Scientist: The binder covers a surface where exposed strands lie beside a helix. The target is biotin--[biotin carboxyl-carrier protein] ligase from Gammaproteobacteria, and the binder is a 64-residue miniprotein.

Target: MFIDYKIKNNIKCMGINIFSKNYVSSTNDYLNYSYIRDQAPIIVLSNNQRNPRGRRGKKWVNFQGSSLGFSLCLKFDKSLDQYFALSHLVGISIIEACRSLGNQKLTIKWPNDIMQGDKKVCGILIENLIDTKNSFYSMIGFGFNISIPDNLINFIDGCPANLNIEKNNVNLLVGTTSSVLLKNISLFEKSSFKYFQNKWNEYMYAKNKNVILLRGDKKITGKLLGINHKGELQIQTNEKIINISDINYSMRLLE

Starting design: SEEELYKDLEKAFRLPDGGFRIPVPKAKEIVKRYDPNISEEEFMEVIYKAVFLFTTIVLNELNQ

This is the structural model for those sequences.
């Protein structure tokens, strides 16, 4: 049974907005204007992004529709720490949307990479903007690799691949992902995180494998266990279980 | 019919620039013409399906 999206009566526009833009710098950057964000919830679609963005300032590759990128802007009448699990919900929602469209082999690489085997097929960029002490905007960018040519894909950092999806289902990704995410957010507001913790751990990339987490000179090596009840990544070292909340670590498998 | 409902929603909420704006109270008025006793849960499923259909339309038009 699906739980309804919570409709906020104090939003100037009580509804869902779908913006069609032929040309933008990036769909997340389009949402930087407050008069646009005040119309949340918003889905921003564009056929052309001049400077599509990934995490840590990296550029998302798009060659004339080889990628599908869009943004969802949501306003929450809660503090940011009450939505600690938002990135986990986004990852779960992408997995579930893709499963409904015929791909049941995707996993989530902590914190925000969607994997097909050992290759990245989707990236997630979440940018939060505090509005008040008890409210914030979340600008959620999605980037799917669809038809990047083989001669270009091999030169892109991070071992990318194209999402295995029927061509006729590609245009369904936006609506399906957005709808699943909105339902999961509504469910999270009404129930415990435990359900989502279990689903994230079910979909997790490299579960029970030895990994290395890197951030600058910092290095953590151990067995990947999952996420805990606070959404923190759990690594079993030789001595103890470490809980990690810092999403700036990058993860690599140890062979 | 369900097909007629989503055509009515499309016509009512389509914007001149090719996007959509779905005010929930107005969407509820339209849906209740087809199902006066619709539950809140069933109504939100209609809204989710409308979002799905409308984003598909927008993306198809952008890719032309």
């Amino acid at each position: 049974m699906f739980i309804d999206y919570k409709i906020k009566n104090n939003i100037k526009c009580m509804g869902i907005n779908i913006f069609s833009k032929n040309y933008v710098s990036s769909t997340n950057d389009y949402l930087n204007y407050s008069y646009i964000r005040d119309q949340a919830p918003i889905i921003v679609l564009s056929n052309n992004q001049r400077n599509p963005r990934g995490r840590r300032g990296k550029k998302w590759v798009n060659f004339q529709g080889s990628s599908l990128g869009f943004s969802l802007c949501l306003k929450f009448d809660k503090s940011l720490d009450q939505y600690f699990a938002l990135s986990h919900l986004v990852g779960i929602s992408i997995i579930e949307a893709c499963r409904s469209l015929g791909n049941q082999k995707l996993t989530i690489k902590w914190p925000n990479d969607i994997m097909q085997g050992d290759k990245k097929v989707c990236g997630i960029l979440i940018e939060n903007l505090i509005d008040t002490k008890n409210s914030f905007y979340s600008m959620i960018g999605f980037g799917f690799n669809i038809s990047i040519p083989d001669n270009l894909i091999n030169f892109i950092d991070g071992c990318p691949a194209n999402l295995n999806i029927e061509k006729n289902n590609v245009n369904l990704l936006v609506g399906t992902t957005s709808s699943v995410l909105l339902k999961n957010i509504s469910l999270f507001e009404k129930s415990s995180f435990k359900y989502f913790q279990n689903k994230w751990n079910e979909y997790m990339y490299a579960k029970n494998k030895n990994v290395i987490l890197l951030r600058g000179d910092k290095k953590i090596t151990g067995k990947l266990l999952g996420i805990n009840h606070k959404g923190e990544l759990q690594i079993q070292t030789n001595e103890k279980i470490i809980n990690i909340s810092d999403i700036n670590y990058s993860m690599r498998l140890l062979e | 019919s369900e097909e007629e409902l989503y055509k009515d929603l499309e016509k009512a909420f389509r914007l001149p620039d090719g996007g959509f704006r779905i005010p929930v109270p107005k969407a509820k008025e339209i849906v209740k013409r087809y199902d006066p006793n619709i539950s809140e849960e069933e109504f939100m499923e209609v809204i989710y399906k409308a979002v799905f259909l409308f984003t598909t339309i927008v993306l198809n038009e952008l890719n032309q």

Colleague: Every structure and binding effect here is computed, not measured. Binder Phe20 and Ile22 pair backbone to backbone with target Ile18 and Ile16. The binder's third helix runs along the target helix spanning Asn171 to Lys183, and also covers target Leu45.

Scientist: I'm tempted to drop the binder variant F20D/Y48F/L62F. Would I miss a better design?

Colleague: No, predicted binding declines sharply, with no reliable pose. Binder Phe20 rests on target Ile18, Tyr48 on target Leu182 and Lys183, and Leu62 on target Asn22 and Leu45 through Asn47. Aspartate may suit greasy Ile18 poorly, but the substitutions can't be judged separately.

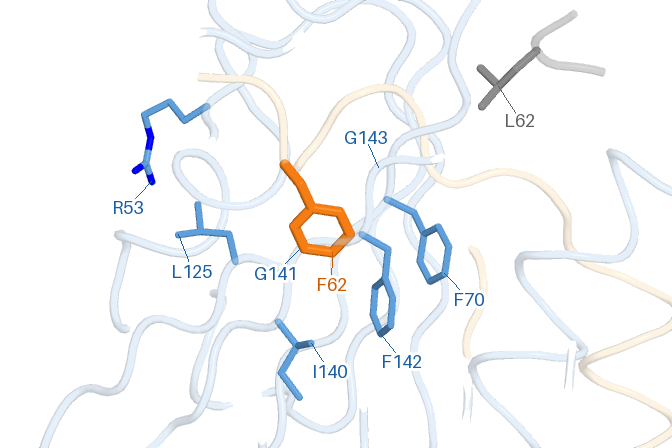
L62F overlaid on the earlier pose near target Phe70, Leu125 and Phe142, with old side chains gray, new ones orange and target residues blue. These views use one predicted model apiece and draw its polar contacts as dashes; the text follows the consensus of the predictions, so the two can differ.

Scientist: Is T56V/L62F/N63L predicted to bind more weakly than the starting design, or more strongly?

Colleague: The prediction is weaker, and its placement is uncertain. Binder Thr56 touches target Leu172, and binder Asn63 hydrogen-bonds to target Asn171. A leucine side chain can't make that bond, though either other change could matter too.

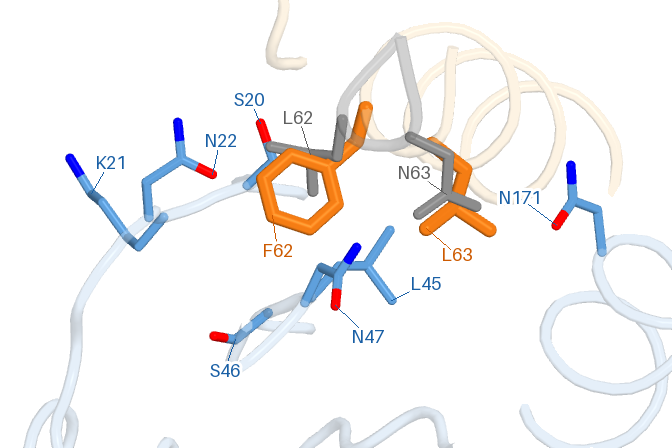
L62F and N63L near target Asn22, Leu45, Asn47 and Asn171.

Scientist: Would R21E be expected to leave it binding any differently?

Colleague: Yes, more weakly in the prediction, without a dependable pose. Arg21, on the binder's strand, only grazes target Ile16 and Asn17, so its contacts don't explain the cost of reversing its charge.

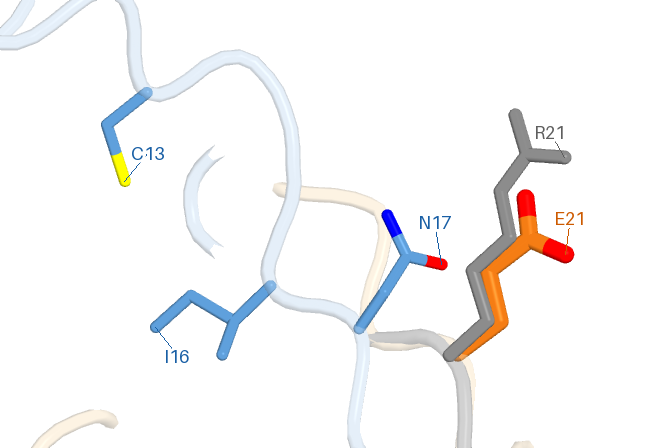
R21E beside target Cys13, Ile16 and Asn17.

Scientist: Suppose someone swaps in F20L/E45Q. Is that an upgrade?

Colleague: No, a large predicted downgrade, with no trustworthy pose. Leucine offers target Ile18 less surface than the ring did, and glutamine lacks the charge for binder Glu45's salt bridge to target Lys183. Either could be responsible.

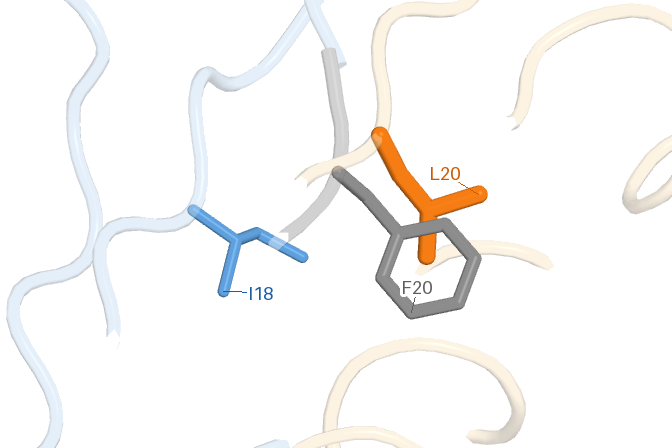
F20L beside target Ile18.

Scientist: Is N63Q a stronger or a weaker candidate?

Colleague: Stronger, by prediction, and it becomes the working design. Near the end of the binder's third helix, glutamine keeps asparagine's hydrogen bond to target Asn171. Its extra reach may let the amide sit more comfortably.

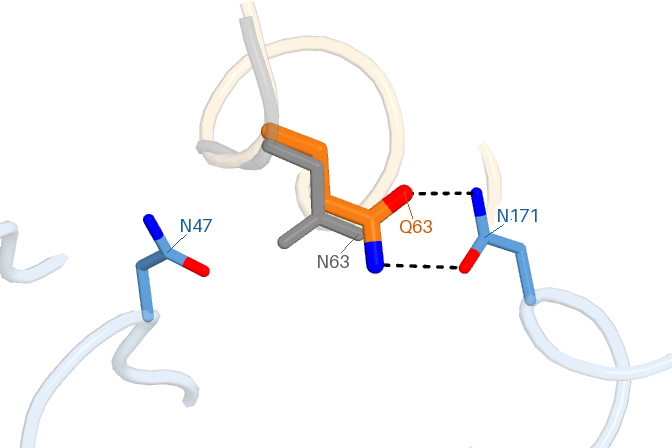
N63Q near target Asn47 and Asn171.

Scientist: Briefly, what is the expected effect of F52A/N60D?

Colleague: It is expected to enhance binding greatly, so both carry forward. Binder Phe52 lay across target Leu172, Gly175 and Thr176, whereas alanine touches only Gly175. Binder Asp60 keeps the hydrogen bond to target Asn171. Binder Met44 gains target Lys12, and binder Val51 trades target Ile16 for Leu182. Removing the ring may let the helix resettle, but the aspartate could deserve the credit.

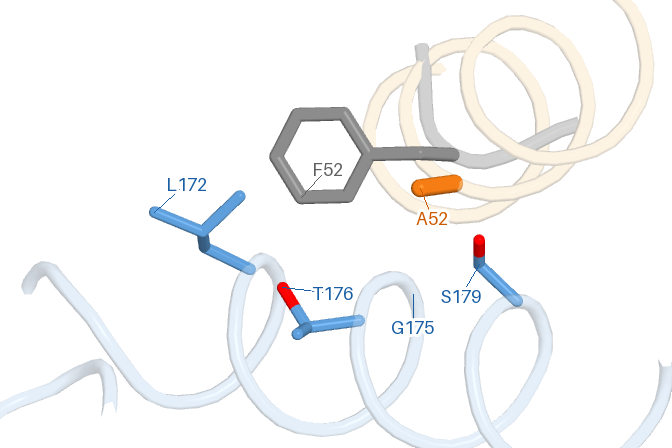
F52A facing target Leu172, Gly175, Thr176 and Ser179.

Scientist: If I drop E45F, am I missing a better predicted binder?

Colleague: No, modelled binding falls steeply. Binder Glu45 lies against target Lys183 and pairs with its charge, while phenylalanine finds no lasting partner. Binder Tyr48's backbone hydrogen bond to target Ser179 goes too. I infer that the salt bridge anchors this end of the helix.

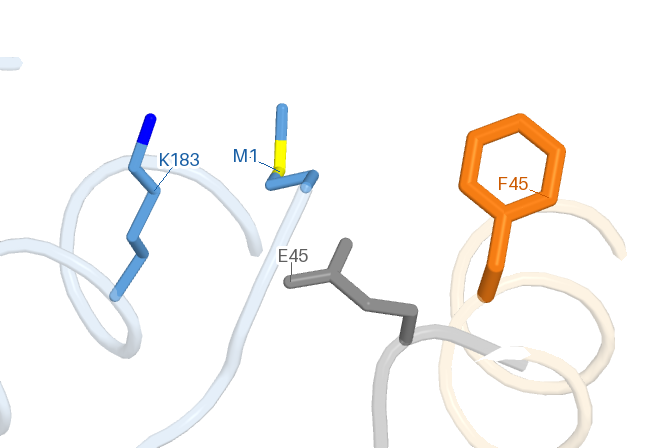
E45F with target Met1 and Lys183.

Scientist: Is M44F/A52H expected to bind more weakly than the working design, or more strongly?

Colleague: Its computed binding is much weaker. Binder residue 44 switches from target Lys12 to Lys8. Histidine reaches target Leu172, Gly175 and Thr176, even hydrogen-bonding to the threonine, but the binder loses Tyr48's bond to target Ser179 and Val51's contact with target Leu182. Either new ring might be nudging the helix aside.

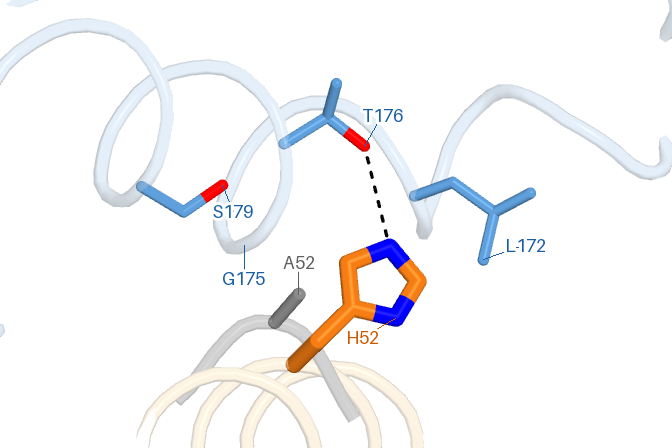
A52H facing target Leu172, Gly175, Thr176 and Ser179.

Scientist: Is R21I/V51Y/T56Y predicted to bind any differently?

Colleague: Yes, far more weakly by prediction, and no clear pose emerges. In the working design, binder Arg21 hydrogen-bonds to target Asn17, which isoleucine's side chain cannot do. Binder Val51 meets target Leu182, and binder Thr56 meets target Asn171 and Leu172. Tyrosines may overcrowd those spots.

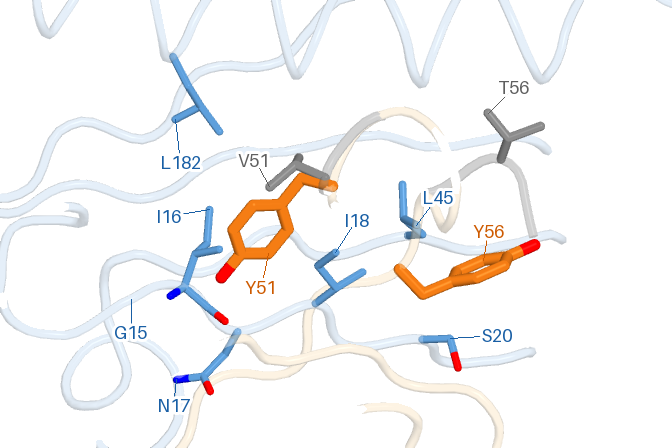
V51Y and T56Y overlaid on the earlier pose, with target Ile16, Ile18, Leu45 and Leu182.

Scientist: Suppose N37D/A52K/T55V goes in. An upgrade?

Colleague: Yes, a predicted upgrade, and the new working design. Binder residue 37 sits in a loop, with no steady target contact before or after. Lys52 adds target Thr176 to alanine's Gly175 contact. Binder Thr55 touched target Leu45 and Gly175, and valine also reaches Ile43 and Val174. Replacing a hydroxyl with a methyl plausibly suits that greasy patch, though no design tests it alone.

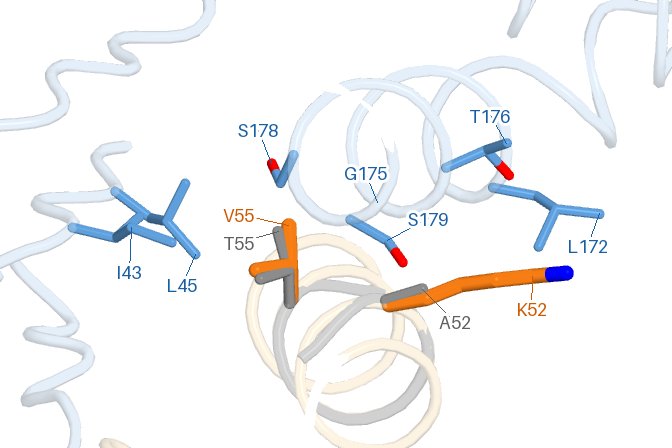
T55V and A52K near target Ile43, Leu45, Gly175 and Thr176.

Scientist: Is L59F a stronger or a weaker candidate?

Colleague: Much weaker, as modelled. Phenylalanine touches the same target residues as leucine: Leu45, Leu68, Asn171 and Val174. However, binder Val58 loses target Leu45 and binder Gln63 loses target Leu68, suggesting that the ring displaces its neighbors.

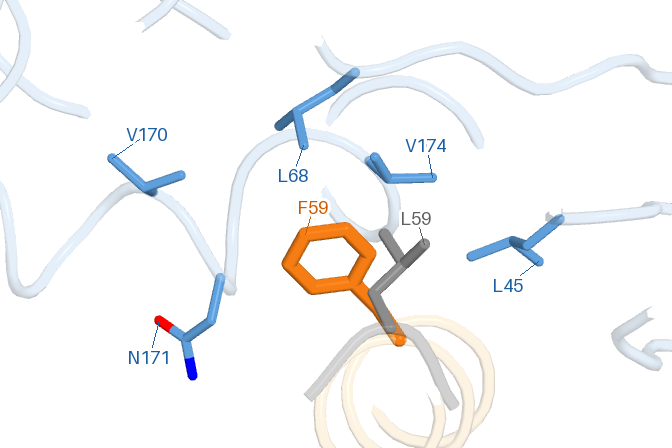
L59F among target Leu45, Leu68, Asn171 and Val174.

Scientist: In short, what should I expect from F54W/T56Y?

Colleague: Greatly diminished binding is expected, with no convincing pose. Binder Phe54 leans on target Ile18, and Thr56 sits against the target helix. Both replacements are bulkier, so crowding at either is plausible.

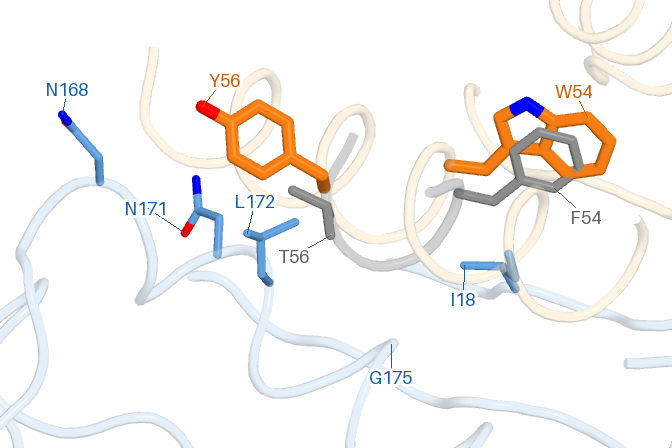
F54W and T56Y near target Ile18, Asn171 and Leu172.

Scientist: Would skipping E45A/K52I/L59F mean missing a better predicted binder?

Colleague: No, computed binding declines. Alanine gives up the salt bridge to target Lys183, while isoleucine adds target Ser179 to lysine's contacts. Phe59 lacks leucine's contact with target Val174, and binder Gln63 loses its bond to target Asn171. The drop is smaller than for L59F alone, which these contacts don't clearly explain.

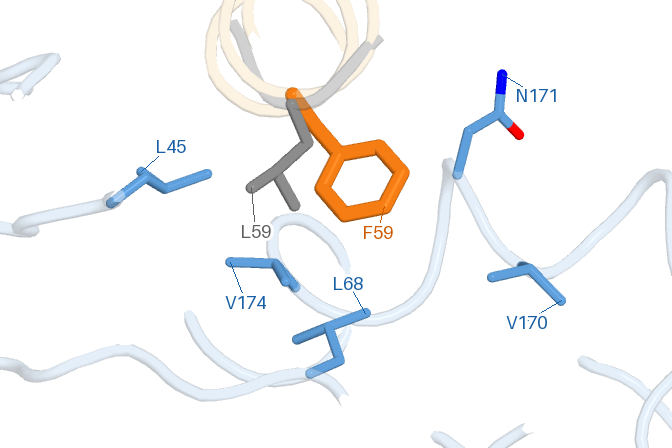
L59F near target Leu45, Leu68, Asn171 and Val174.

Scientist: Would V55P make the predicted binding weaker or stronger?

Colleague: Far weaker in the prediction, with no credible pose. Binder Val55 nestles against target Ile43, Leu45, Val174 and Gly175. Proline lacks the backbone hydrogen a helix needs, so it probably distorts the middle of the binding helix.

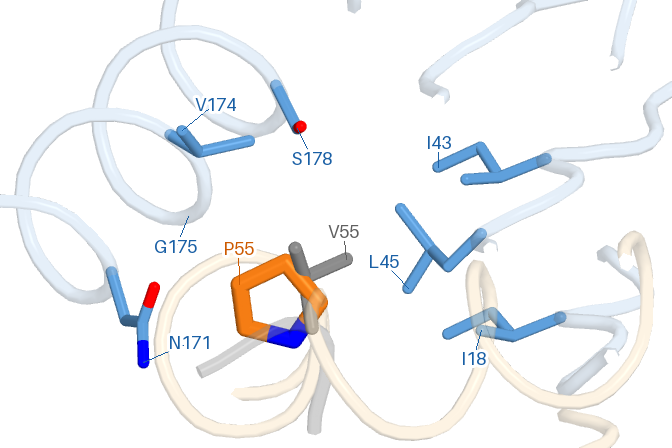
V55P overlaid on the earlier pose, near target Ile43, Leu45, Val174 and Gly175.

Scientist: Would K49H make any difference?

Colleague: No, essentially none is predicted, and the working design keeps lysine. Both side chains merely brush target Ser179, so this binder position probably contributes little.

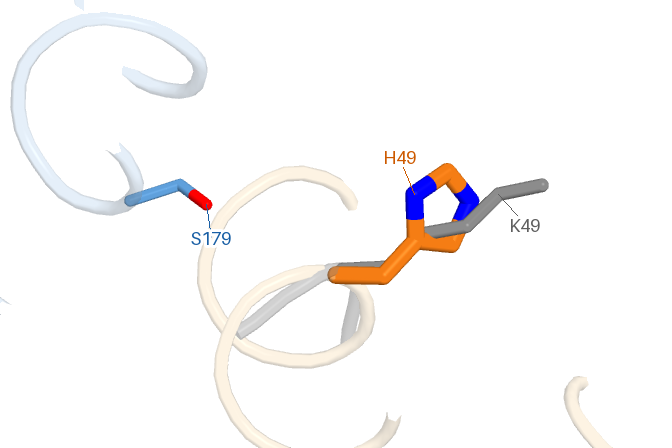
K49H beside target Ser179.

Scientist: Suppose someone swaps in Y48W/L62T. Would that be an upgrade?

Colleague: No, a large modelled downgrade, leaving the placement unresolved. Tryptophan may be too broad for binder Tyr48's place on target Leu182 and Lys183. Threonine is shorter and more polar than binder Leu62, and may cover target Leu45 poorly. Their effects can't be separated.

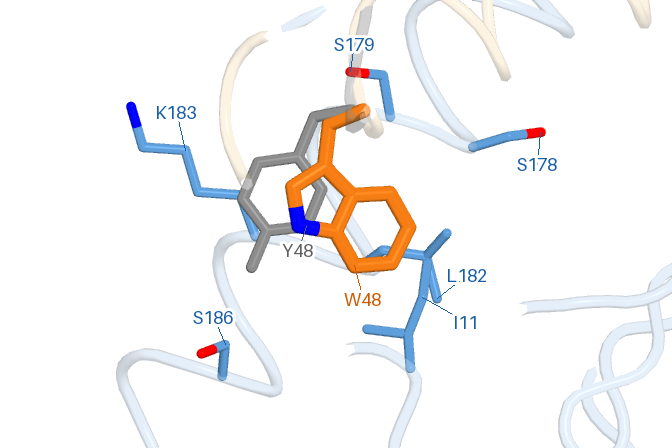
Y48W overlaid on the earlier pose, near target Ser179, Leu182 and Lys183.

Scientist: Is T56S a stronger or a weaker candidate?

Colleague: It is predicted to be much weaker. Serine keeps threonine's contact with target Asn171 but loses Leu172. Farther away, binder Ile22 loses its packing on target Ile16, and binder Val51 leaves target Leu182. Threonine's methyl group may help seat the whole helix.

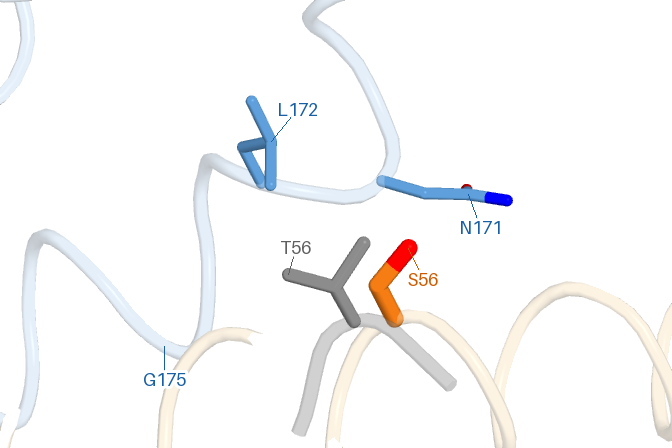
T56S beside target Asn171, Leu172 and Gly175.

Scientist: Which design comes out best overall?

Colleague: The one carrying N37D/F52K/T55V/N60D/N63Q. It is predicted to bind far better than the starting design, with a confidently modelled interface.

Final design: SEEELYKDLEKAFRLPDGGFRIPVPKAKEIVKRYDPDISEEEFMEVIYKAVKLFVTIVLDELQQ

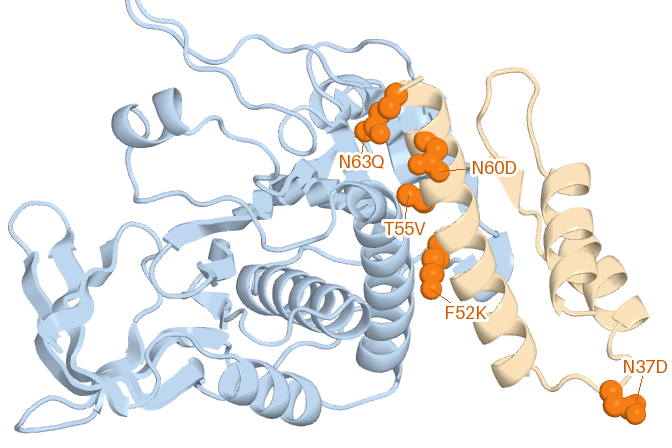
The final complex, with the target pale blue, the binder pale orange and side chains that differ from the start as orange spheres.

Scientist: So what does this target want from a binder?

Colleague: The predictions favor a strand paired with target Ile16 and Ile18, keeping binder Phe20, Arg21 and Ile22. On the binding helix, they favor aliphatic Val55 and Leu59 over the greasy patch around target Leu45 and Val174, with Leu62 alongside and Thr56's methyl-bearing side chain against target Leu172. At one end, acidic binder Glu45 pairs with target Lys183, beside binder Tyr48. At the other, polar binder Asp60 and Gln63 hydrogen-bond to target Asn171.

Binder position 52 carries alanine or lysine in the improved designs, though it never changes alone. The predictions argue against reversing the charge at binder position 21, replacing Glu45, shrinking Thr56, putting proline at 55 or placing a ring at 59. Bulkier aromatics elsewhere on that helix also look risky, though that evidence comes from combined substitutions.